# Editing a nanobody against a Xenorhabdus RelE/ParE toxin

The target is a type II toxin-antitoxin system RelE/ParE family toxin from an unclassified Xenorhabdus.

Target sequence: MPSIIWLRSALHDVERIHRFWKQRDTAIASRAVSVIRQGVKLLLKHPQSGRPAEGFESEYCELLIDFGDSGFMILYRYDGKQVSIINVKHQRELGY

Starting nanobody, numbered sequentially along the chain: QVQLQESGGGLVQAGGSLRLSCAASGRGFSILSAGWFRQAPGTEREFVAAIIWRSGNTYYADSVKGRFTISIDKAKNTVYLQMNSLKPEDTAVYYCAAIVYTKPRGYVLYWGQGTQVTVSS

A model of the two together, with the target as the first chain:
């Protein structure tokens, strides 16, 4: 079963998302982080469940995590042994 | 949009059994994988079990192996968690999660709203 690595960029992104939601509701902020962190564990069971990311090489994929009226796009790379989480953004943000 | 709805939670004595269900509903979707997670108060949500839709391959957290069984009904787009030999430490809100493919959104992970399981001693 593939291992999972969180790159520093993805950790910073999750912190940014947490700060964004904390301004609105601390419970929502905690839930947002939880659905992201724990959701990627399901990805480990089927790492090719994302679509190829536009503008990236073929091993780079995106998975959307649904979250109420918004969602989180996960940019990750799967090299056959390891899933590397590269960035996390709100669904409508531009670029990584 | 796809919605996941859990059911089957409740209060049960230690040593007892419960069966949770998670039904996926919506239009124009295919499920790739599904799983169960749980969260007790003051703790992080933790993985319990997962199943790959096409192959039927299953995965379990060590804490539930031999006691819990995940299964699916493909015709009903439903995933189940049979929980046997329940212990007080199994008390938690149980959440369903699924990765699905939909034409407008592509590959999407959805979470359910949760169902409470309480195991009394």
């Amino acid at each position: 079963m593939p291992s999972i690595i969180w790159l520093r960029s993805a950790l910073h992104d999750v912190e940014r998302i947490h700060r964004f939601w904390k301004q609105r509701d601390t419970a929502i902020a905690s839930r947002a982080v939880s659905v992201i962190r724990q959701g990627v564990k399901l990805l480990l069971k089927h790492p090719q469940s994302g679509r190829p990311a536009e503008g990236f090489e073929s091993e780079y994929c995106e998975l959307l995590i649904d979250f109420g009226d918004s969602g989180f796009m996960i940019l990750y790379r799967y090299d056959g042994k390891q899933v590397s989480i590269i960035n996390v953004k709100h669904q409508r943000e531009l670029g990584y | 949009q796809v919605q996941l709805q859990e059911s089957g939670g409740g209060l049960v004595q230690a040593g007892g059994s419960l069966r949770l269900s998670c039904a996926a509903s919506g239009r124009g979707f295919s499920i790739l994988s599904a799983g169960w997670f749980r969260q007790a108060p003051g703790t992080e949500r933790e993985f319990v079990a997962a199943i790959i839709w096409r192959s039927g391959n299953t995965y379990y957290a060590d804490s539930v192996k031999g006691r819990f069984t995940i299964s699916i009904d493909k015709a009903k787009n439903t995933v189940y968690l049979q929980m046997n030999s329940l212990k007080p430490e199994d008390t938690a809100v149980y959440y369903c999660a699924a990765i699905v493919y939909t034409k407008p959104r592509g590959y999407v992970l959805y979470w359910g709203q949760g169902t409470q399981v309480t195991v009394s001693s």

All structures and effects on binding described here are computed, not measured.

## Trial 1: L32D

L32D, in CDR1, is predicted to be strongly deleterious. The nanobody's Leu32 rests against the target's Ser49, and with aspartate in its place the model finds no convincing way to dock the two proteins. A likely reason is that a short, charged side chain is costly to shield from water and cannot supply leucine's nonpolar surface.

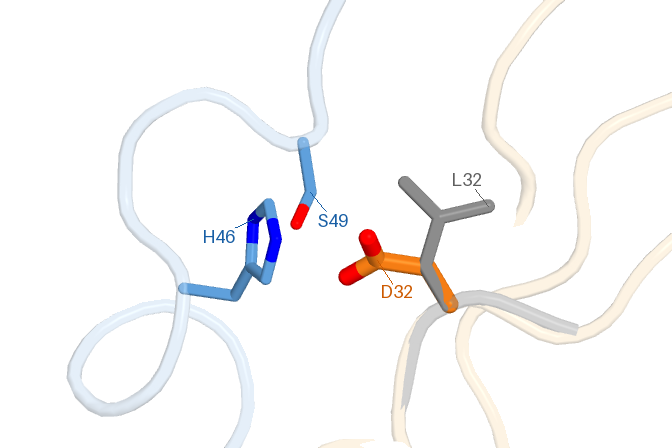
L32D overlaid on the earlier design's pose near His46 and Ser49, with the old side chain in gray, the new one in orange and target residues in blue. Throughout, dashed lines are the polar contacts of just the one model drawn; the text goes by what most predictions agree on, which may be fewer bonds.

## Trial 2: S33I

The neighboring CDR1 edit, S33I, is predicted to be beneficial. Ser33 only grazes the target's Leu42 and His46, whereas isoleucine sits against both and also reaches Lys45. In CDR3, the nanobody's Ile99 gains a contact with the target's Leu43. The larger hydrophobic side chain probably fills space that serine leaves empty. S33I is carried forward into the best design so far.

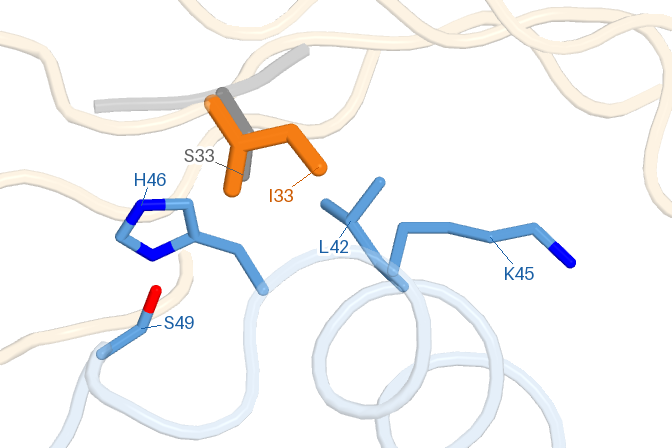
S33I beside the target's Leu42, Lys45, His46 and Ser49.

## Trial 3: L109I

In CDR3, L109I is predicted to be strongly deleterious. Leu109 nestles among the target's Gly39, Leu42, Leu63 and Ile65, while its backbone hydrogen-bonds to the backbone of the target's Leu64 and Asp66. Isoleucine keeps those bonds but loses Leu42. Elsewhere, the nanobody's Glu44 loses its hydrogen bond to the target's Gln38, and its Ile99 parts from the target's Leu63.

Leucine and isoleucine are the same size, but isoleucine branches closer to the backbone. This pocket appears to be sensitive to shape, so Leu109 stays.

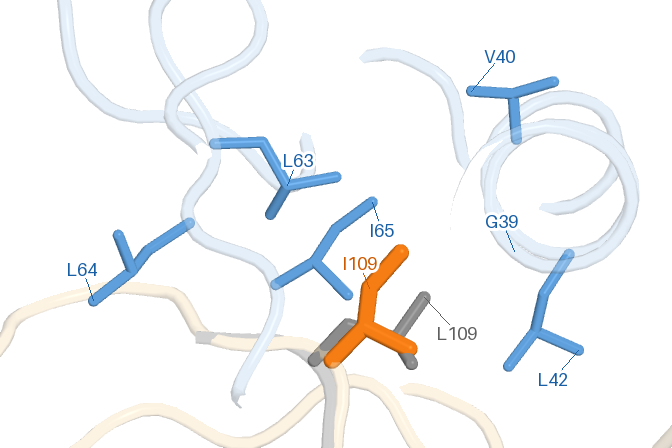
L109I among the target's Gly39, Leu42, Leu63 and Ile65.

## Trial 4: L109V

A large deleterious effect is predicted for L109V. Valine preserves the backbone hydrogen bonds and still touches the target's Leu63 and Ile65, but it reaches neither Gly39 nor Leu42. The nanobody's Ile99 also loses the target's Leu43 and Leu63.

New contacts from the nanobody's Arg45 to the target's Ser34, and from its Ile52 to the target's Lys45, do not make up the difference. Valine seems too short to span the pocket from its strand side to its helix side, and the edit is dropped.

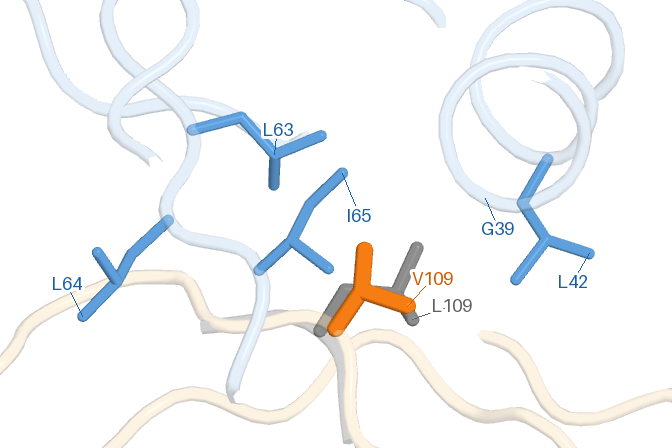
L109V with the target's Gly39, Leu42, Leu63 and Ile65.

## Trial 5: I33Q and A50Y

Together, I33Q in CDR1 and A50Y in CDR2 are predicted to be strongly deleterious. In the best design so far, Ile33 lies against the target's Leu42, Lys45 and His46, and Ala50 just brushes Leu42 and Lys45. The variant has no reliable docked structure.

Glutamine may be too polar for this patch, tyrosine may be too bulky, or both. The trial cannot separate them, and neither edit is kept.

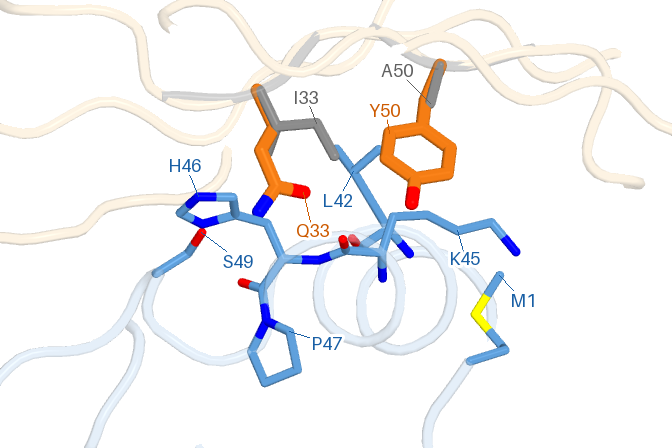
I33Q and A50Y overlaid on the earlier design's pose, near the target's Leu42, Lys45 and His46.

## Trial 6: I99T

The CDR3 edit I99T is predicted to be highly deleterious. Ile99 touches the target's Leu42, Leu43, Ser49 and Leu63, a mostly hydrophobic group, and with threonine the model cannot settle on a binding position. Threonine branches like isoleucine but is smaller and carries a hydroxyl, which plausibly leaves a gap and puts a polar group among leucines. Ile99 is retained.

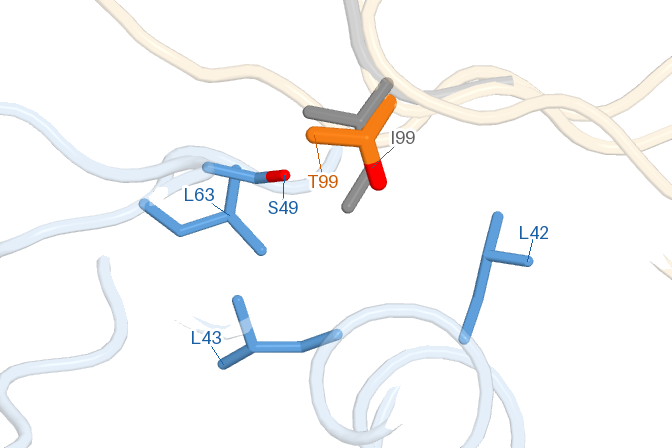
I99T overlaid on the earlier design's pose, with the target's Leu42, Leu43, Ser49 and Leu63.

## Trial 7: I52M

For I52M, in CDR2, the prediction is strongly deleterious. Both isoleucine and methionine lean on the target's His46, though the framework's Arg45 loses a backbone hydrogen bond to the target's Gln38. The flexible methionine might brace the interface less well, but the contacts do not explain so large an effect. The edit is discarded.

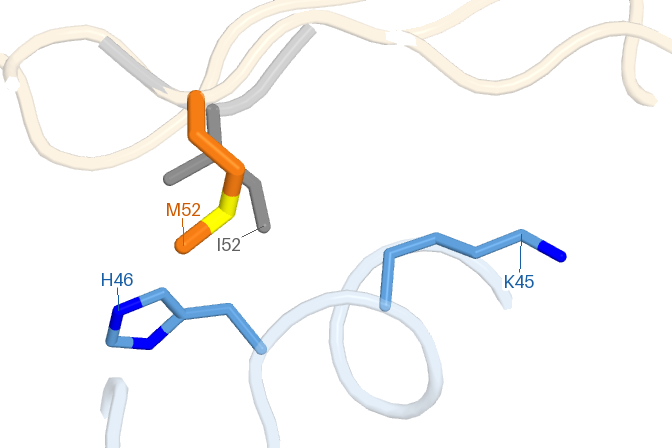
I52M next to the target's Lys45 and His46.

## Trial 8: Y107N

Y107N, in CDR3, is predicted to be beneficial. Tyr107 lies across the target's Ser49, Gly50 and Arg51, and its backbone hydrogen-bonds to that of the target's Leu64. Asparagine gives up Arg51, keeps the other contacts and adds hydrogen bonds to the backbone of Ser49 and Gly50.

Exposed backbone offers polar partners, and a compact amide probably suits them better than a large ring does. The best design so far now carries S33I and Y107N.

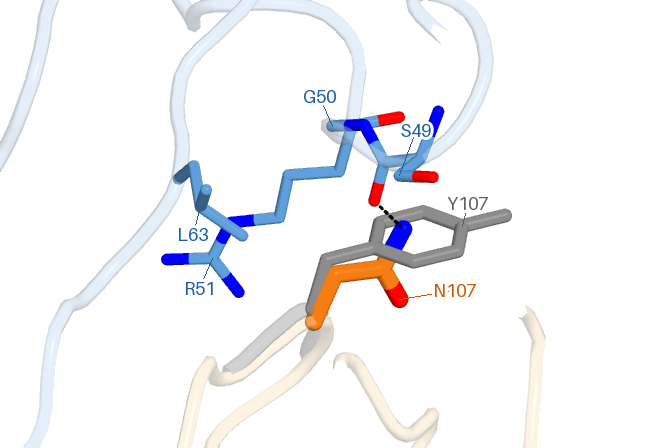
Y107N beside the target's Ser49, Gly50, Arg51 and Leu63.

## Trial 9: N107Y and V108T

Combining N107Y with V108T in CDR3 is predicted to be strongly deleterious. The restored tyrosine regains the target's Arg51 but forfeits the hydrogen bonds to Ser49 and Gly50. Next door, threonine keeps Val108's contact with the target's Leu64 and adds one with Asp66.

Undoing the previous edit should account for some of the loss. A hydroxyl against Leu64 may add to it, but V108T is not tested alone. Neither edit is adopted.

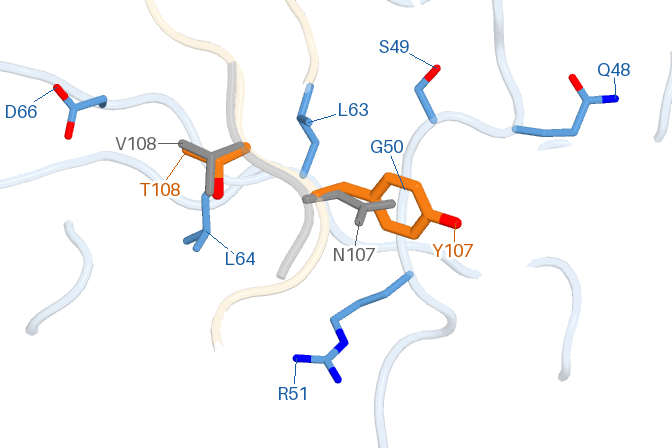
N107Y and V108T with the target's Ser49, Gly50, Arg51, Leu64 and Asp66.

## Trial 10: A50L

A50L, in CDR2, is predicted to have a large deleterious effect. Ala50 has only a glancing contact with the target's Leu42 and Lys45, while leucine presses against Lys45. The nanobody's Arg105 picks up the target's Leu64, but CDR1 suffers: Ile33 loses the target's Leu42 and Lys45, and Leu32 loses Ser49.

The extra bulk seems to crowd out a neighbor that already covers this surface, which would also fit the result with tyrosine in trial 5. Ala50 stays.

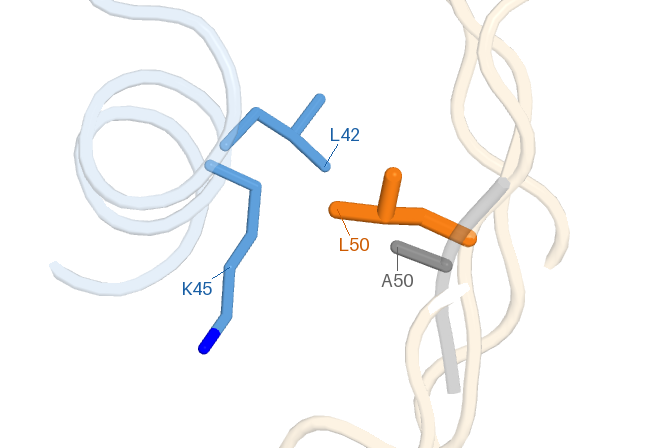
A50L facing the target's Leu42 and Lys45.

## Trial 11: L109F

Back in CDR3, L109F is predicted to be strongly deleterious. Phenylalanine keeps the backbone hydrogen bonds and touches the target's Gly39, Leu42 and Ile65, but misses Leu63. Farther off, the nanobody's Leu32, Ile33 and Phe37 lose the target's Ser49, His46 and Gln38, respectively.

The ring may shift how the whole nanobody sits. Smaller, larger and differently branched side chains have now all fared much worse, suggesting a close fit to leucine, which is kept.

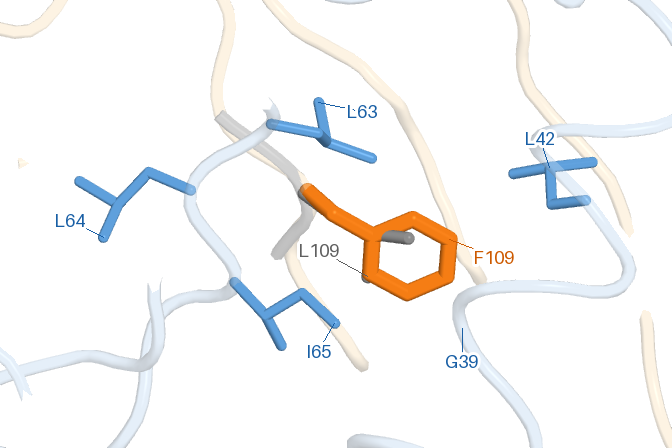
L109F among the target's Gly39, Leu42, Leu63 and Ile65.

## Trial 12: I33V

The effect of I33V, in CDR1, is predicted to be neutral. Valine no longer reaches the target's Lys45 but holds on to Leu42 and His46. This suggests that the gain over serine comes mainly from nonpolar contact with those residues. With no clear advantage to valine, the best design so far keeps Ile33.

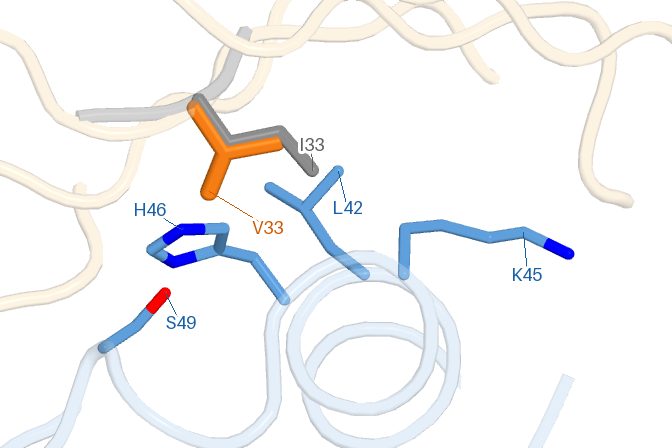
I33V beside the target's Leu42, Lys45, His46 and Ser49.

## Trial 13: Y110S

At the end of CDR3, Y110S is predicted to be strongly deleterious. Tyr110 rests against the target's Asp66, and serine replaces that contact with a hydrogen bond. The nanobody's Trp111 gains the target's Gly39, but its Leu109 loses the target's Leu42, as in trials 3 and 4.

The ring may help hold Leu109 in place, and a hydrogen bond that competes with water is probably poor compensation. Tyr110 remains.

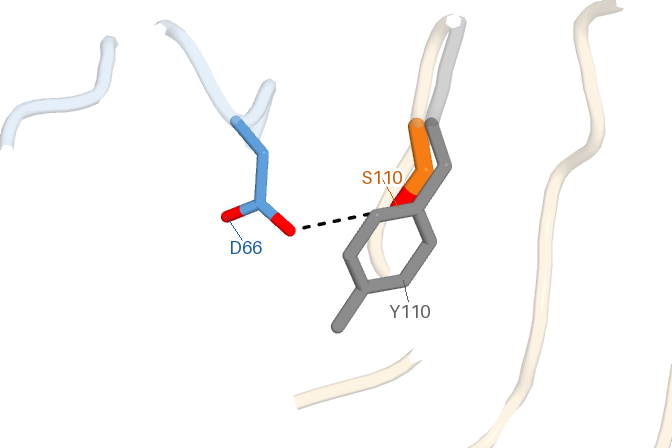
Y110S next to the target's Asp66.

## Trial 14: R105Y

R105Y, also in CDR3, is predicted to be deleterious. Arg105 forms a salt bridge with the target's Asp66, while tyrosine makes only a faint contact with the target's Arg51. Losing the charge pair is the simplest explanation, and the edit is set aside.

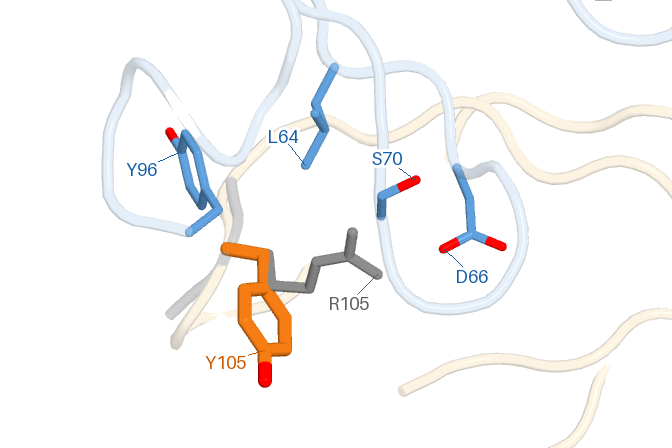
R105Y near the target's Leu64, Asp66, Ser70 and Tyr96.

## Trial 15: A34L and R105E

The pair of A34L in CDR1 and R105E in CDR3 is predicted to be strongly deleterious. At the nanobody's position 34, leucine hardly meets the target's Leu42, just like alanine. Glu105 makes a backbone hydrogen bond to the target's Arg51, but the salt bridge to Asp66 is gone.

Putting a negative charge near Asp66 could cost more than the uncharged tyrosine does. Leucine could also strain the nanobody's own packing, so the loss cannot be assigned to one edit. Both are dropped.

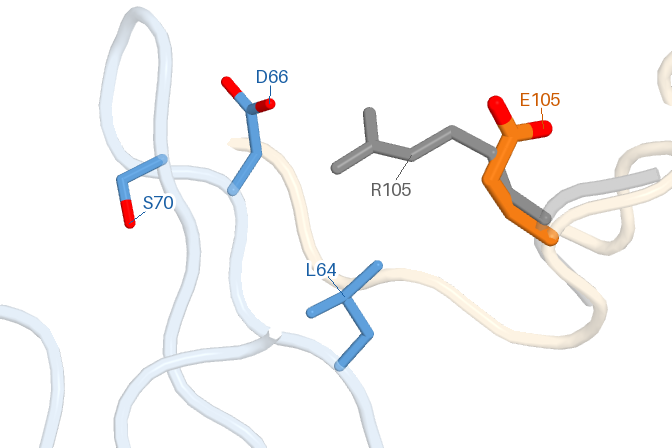
R105E near the target's Leu64, Asp66 and Ser70.

## Trial 16: I52M

Tried again, now with Asn107 present, I52M is predicted to be strongly deleterious. Methionine still contacts the target's His46, but the nanobody's Ile33 loses that residue, and its Ile99 loses the target's Leu43. The lost contacts differ from those in trial 7, so the preference for isoleucine is clearer than its cause. Ile52 stays.

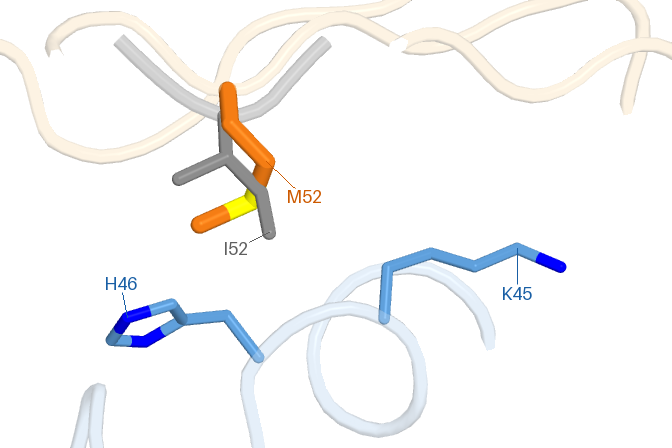
I52M with the target's Lys45 and His46.

## Trial 17: T102S and N107S

T102S and N107S, both in CDR3, are together predicted to be beneficial. Neither threonine nor serine at position 102 makes a lasting contact with the target. Ser107 keeps the hydrogen bonds to the backbone of the target's Ser49 and Leu64 and still touches Gly50, though it loses the hydrogen bond to Gly50 and the close packing against Ser49. The nanobody's Arg105 gains a backbone hydrogen bond to the target's Arg51.

The smaller side chains may let CDR3 settle more comfortably, but neither edit can be credited alone. Both are carried forward.

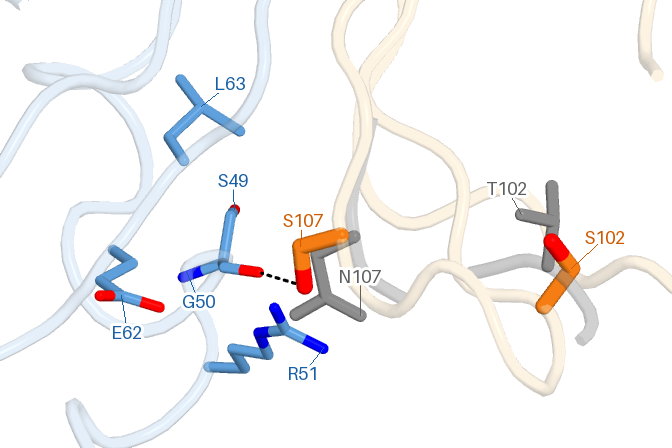
T102S and N107S with the target's Ser49, Gly50, Arg51, Glu62 and Leu63.

## The final design

The best design overall comes from trial 17 and differs from the start by S33I, T102S and Y107S. It is predicted to bind much better than the starting nanobody, and the model is confident in its interface.

Final sequence: QVQLQESGGGLVQAGGSLRLSCAASGRGFSILIAGWFRQAPGTEREFVAAIIWRSGNTYYADSVKGRFTISIDKAKNTVYLQMNSLKPEDTAVYYCAAIVYSKPRGSVLYWGQGTQVTVSS

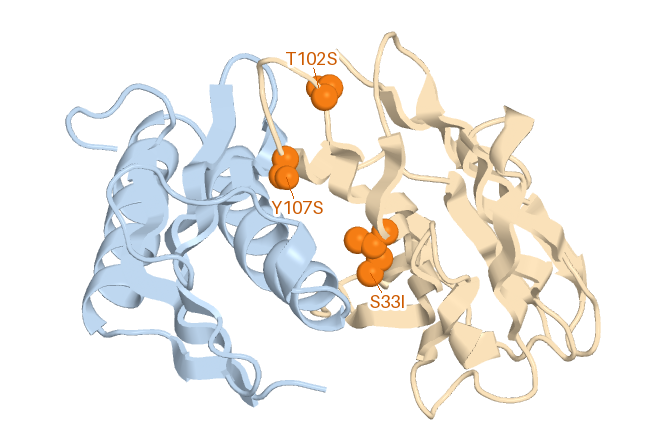
The final complex, with the target in pale blue, the nanobody in pale orange and side chains that differ from the start as orange spheres.

## What this target wants from a binder

The predictions favor well-fitted aliphatic side chains on the hydrophobic patch around the target's Leu42, Leu43, Leu63 and Ile65. On the nanobody, that means leucine at 109, isoleucine at 99, and isoleucine or valine at 33. Leu32 and Ile52 cover the target's nearby Ser49 and His46, with a small alanine at position 50 apparently leaving room for CDR1.

Along the target's strand, the favored designs pair the backbone of the nanobody's positions 107 and 109 with the target's Leu64 and Asp66. Position 107 does best with a small polar side chain that can hydrogen-bond to the target's backbone at Ser49. Around the target's Asp66, the predictions favor the nanobody's Arg105 for a salt bridge and Tyr110 for packing.

The framework also contributes, though it is never edited. Its Phe37, Glu44, Arg45, Phe47 and Trp111 line the target's helix from Val35 to Lys45, with Glu44 forming a salt bridge to the target's Arg37.

The predictions argue against aspartate at the nanobody's position 32, threonine at 99, extra bulk at 50, methionine at 52, serine at 110, removing the positive charge at 105 and reshaping Leu109. They also suggest that a new contact is worth little when it disturbs the hydrophobic packing around it.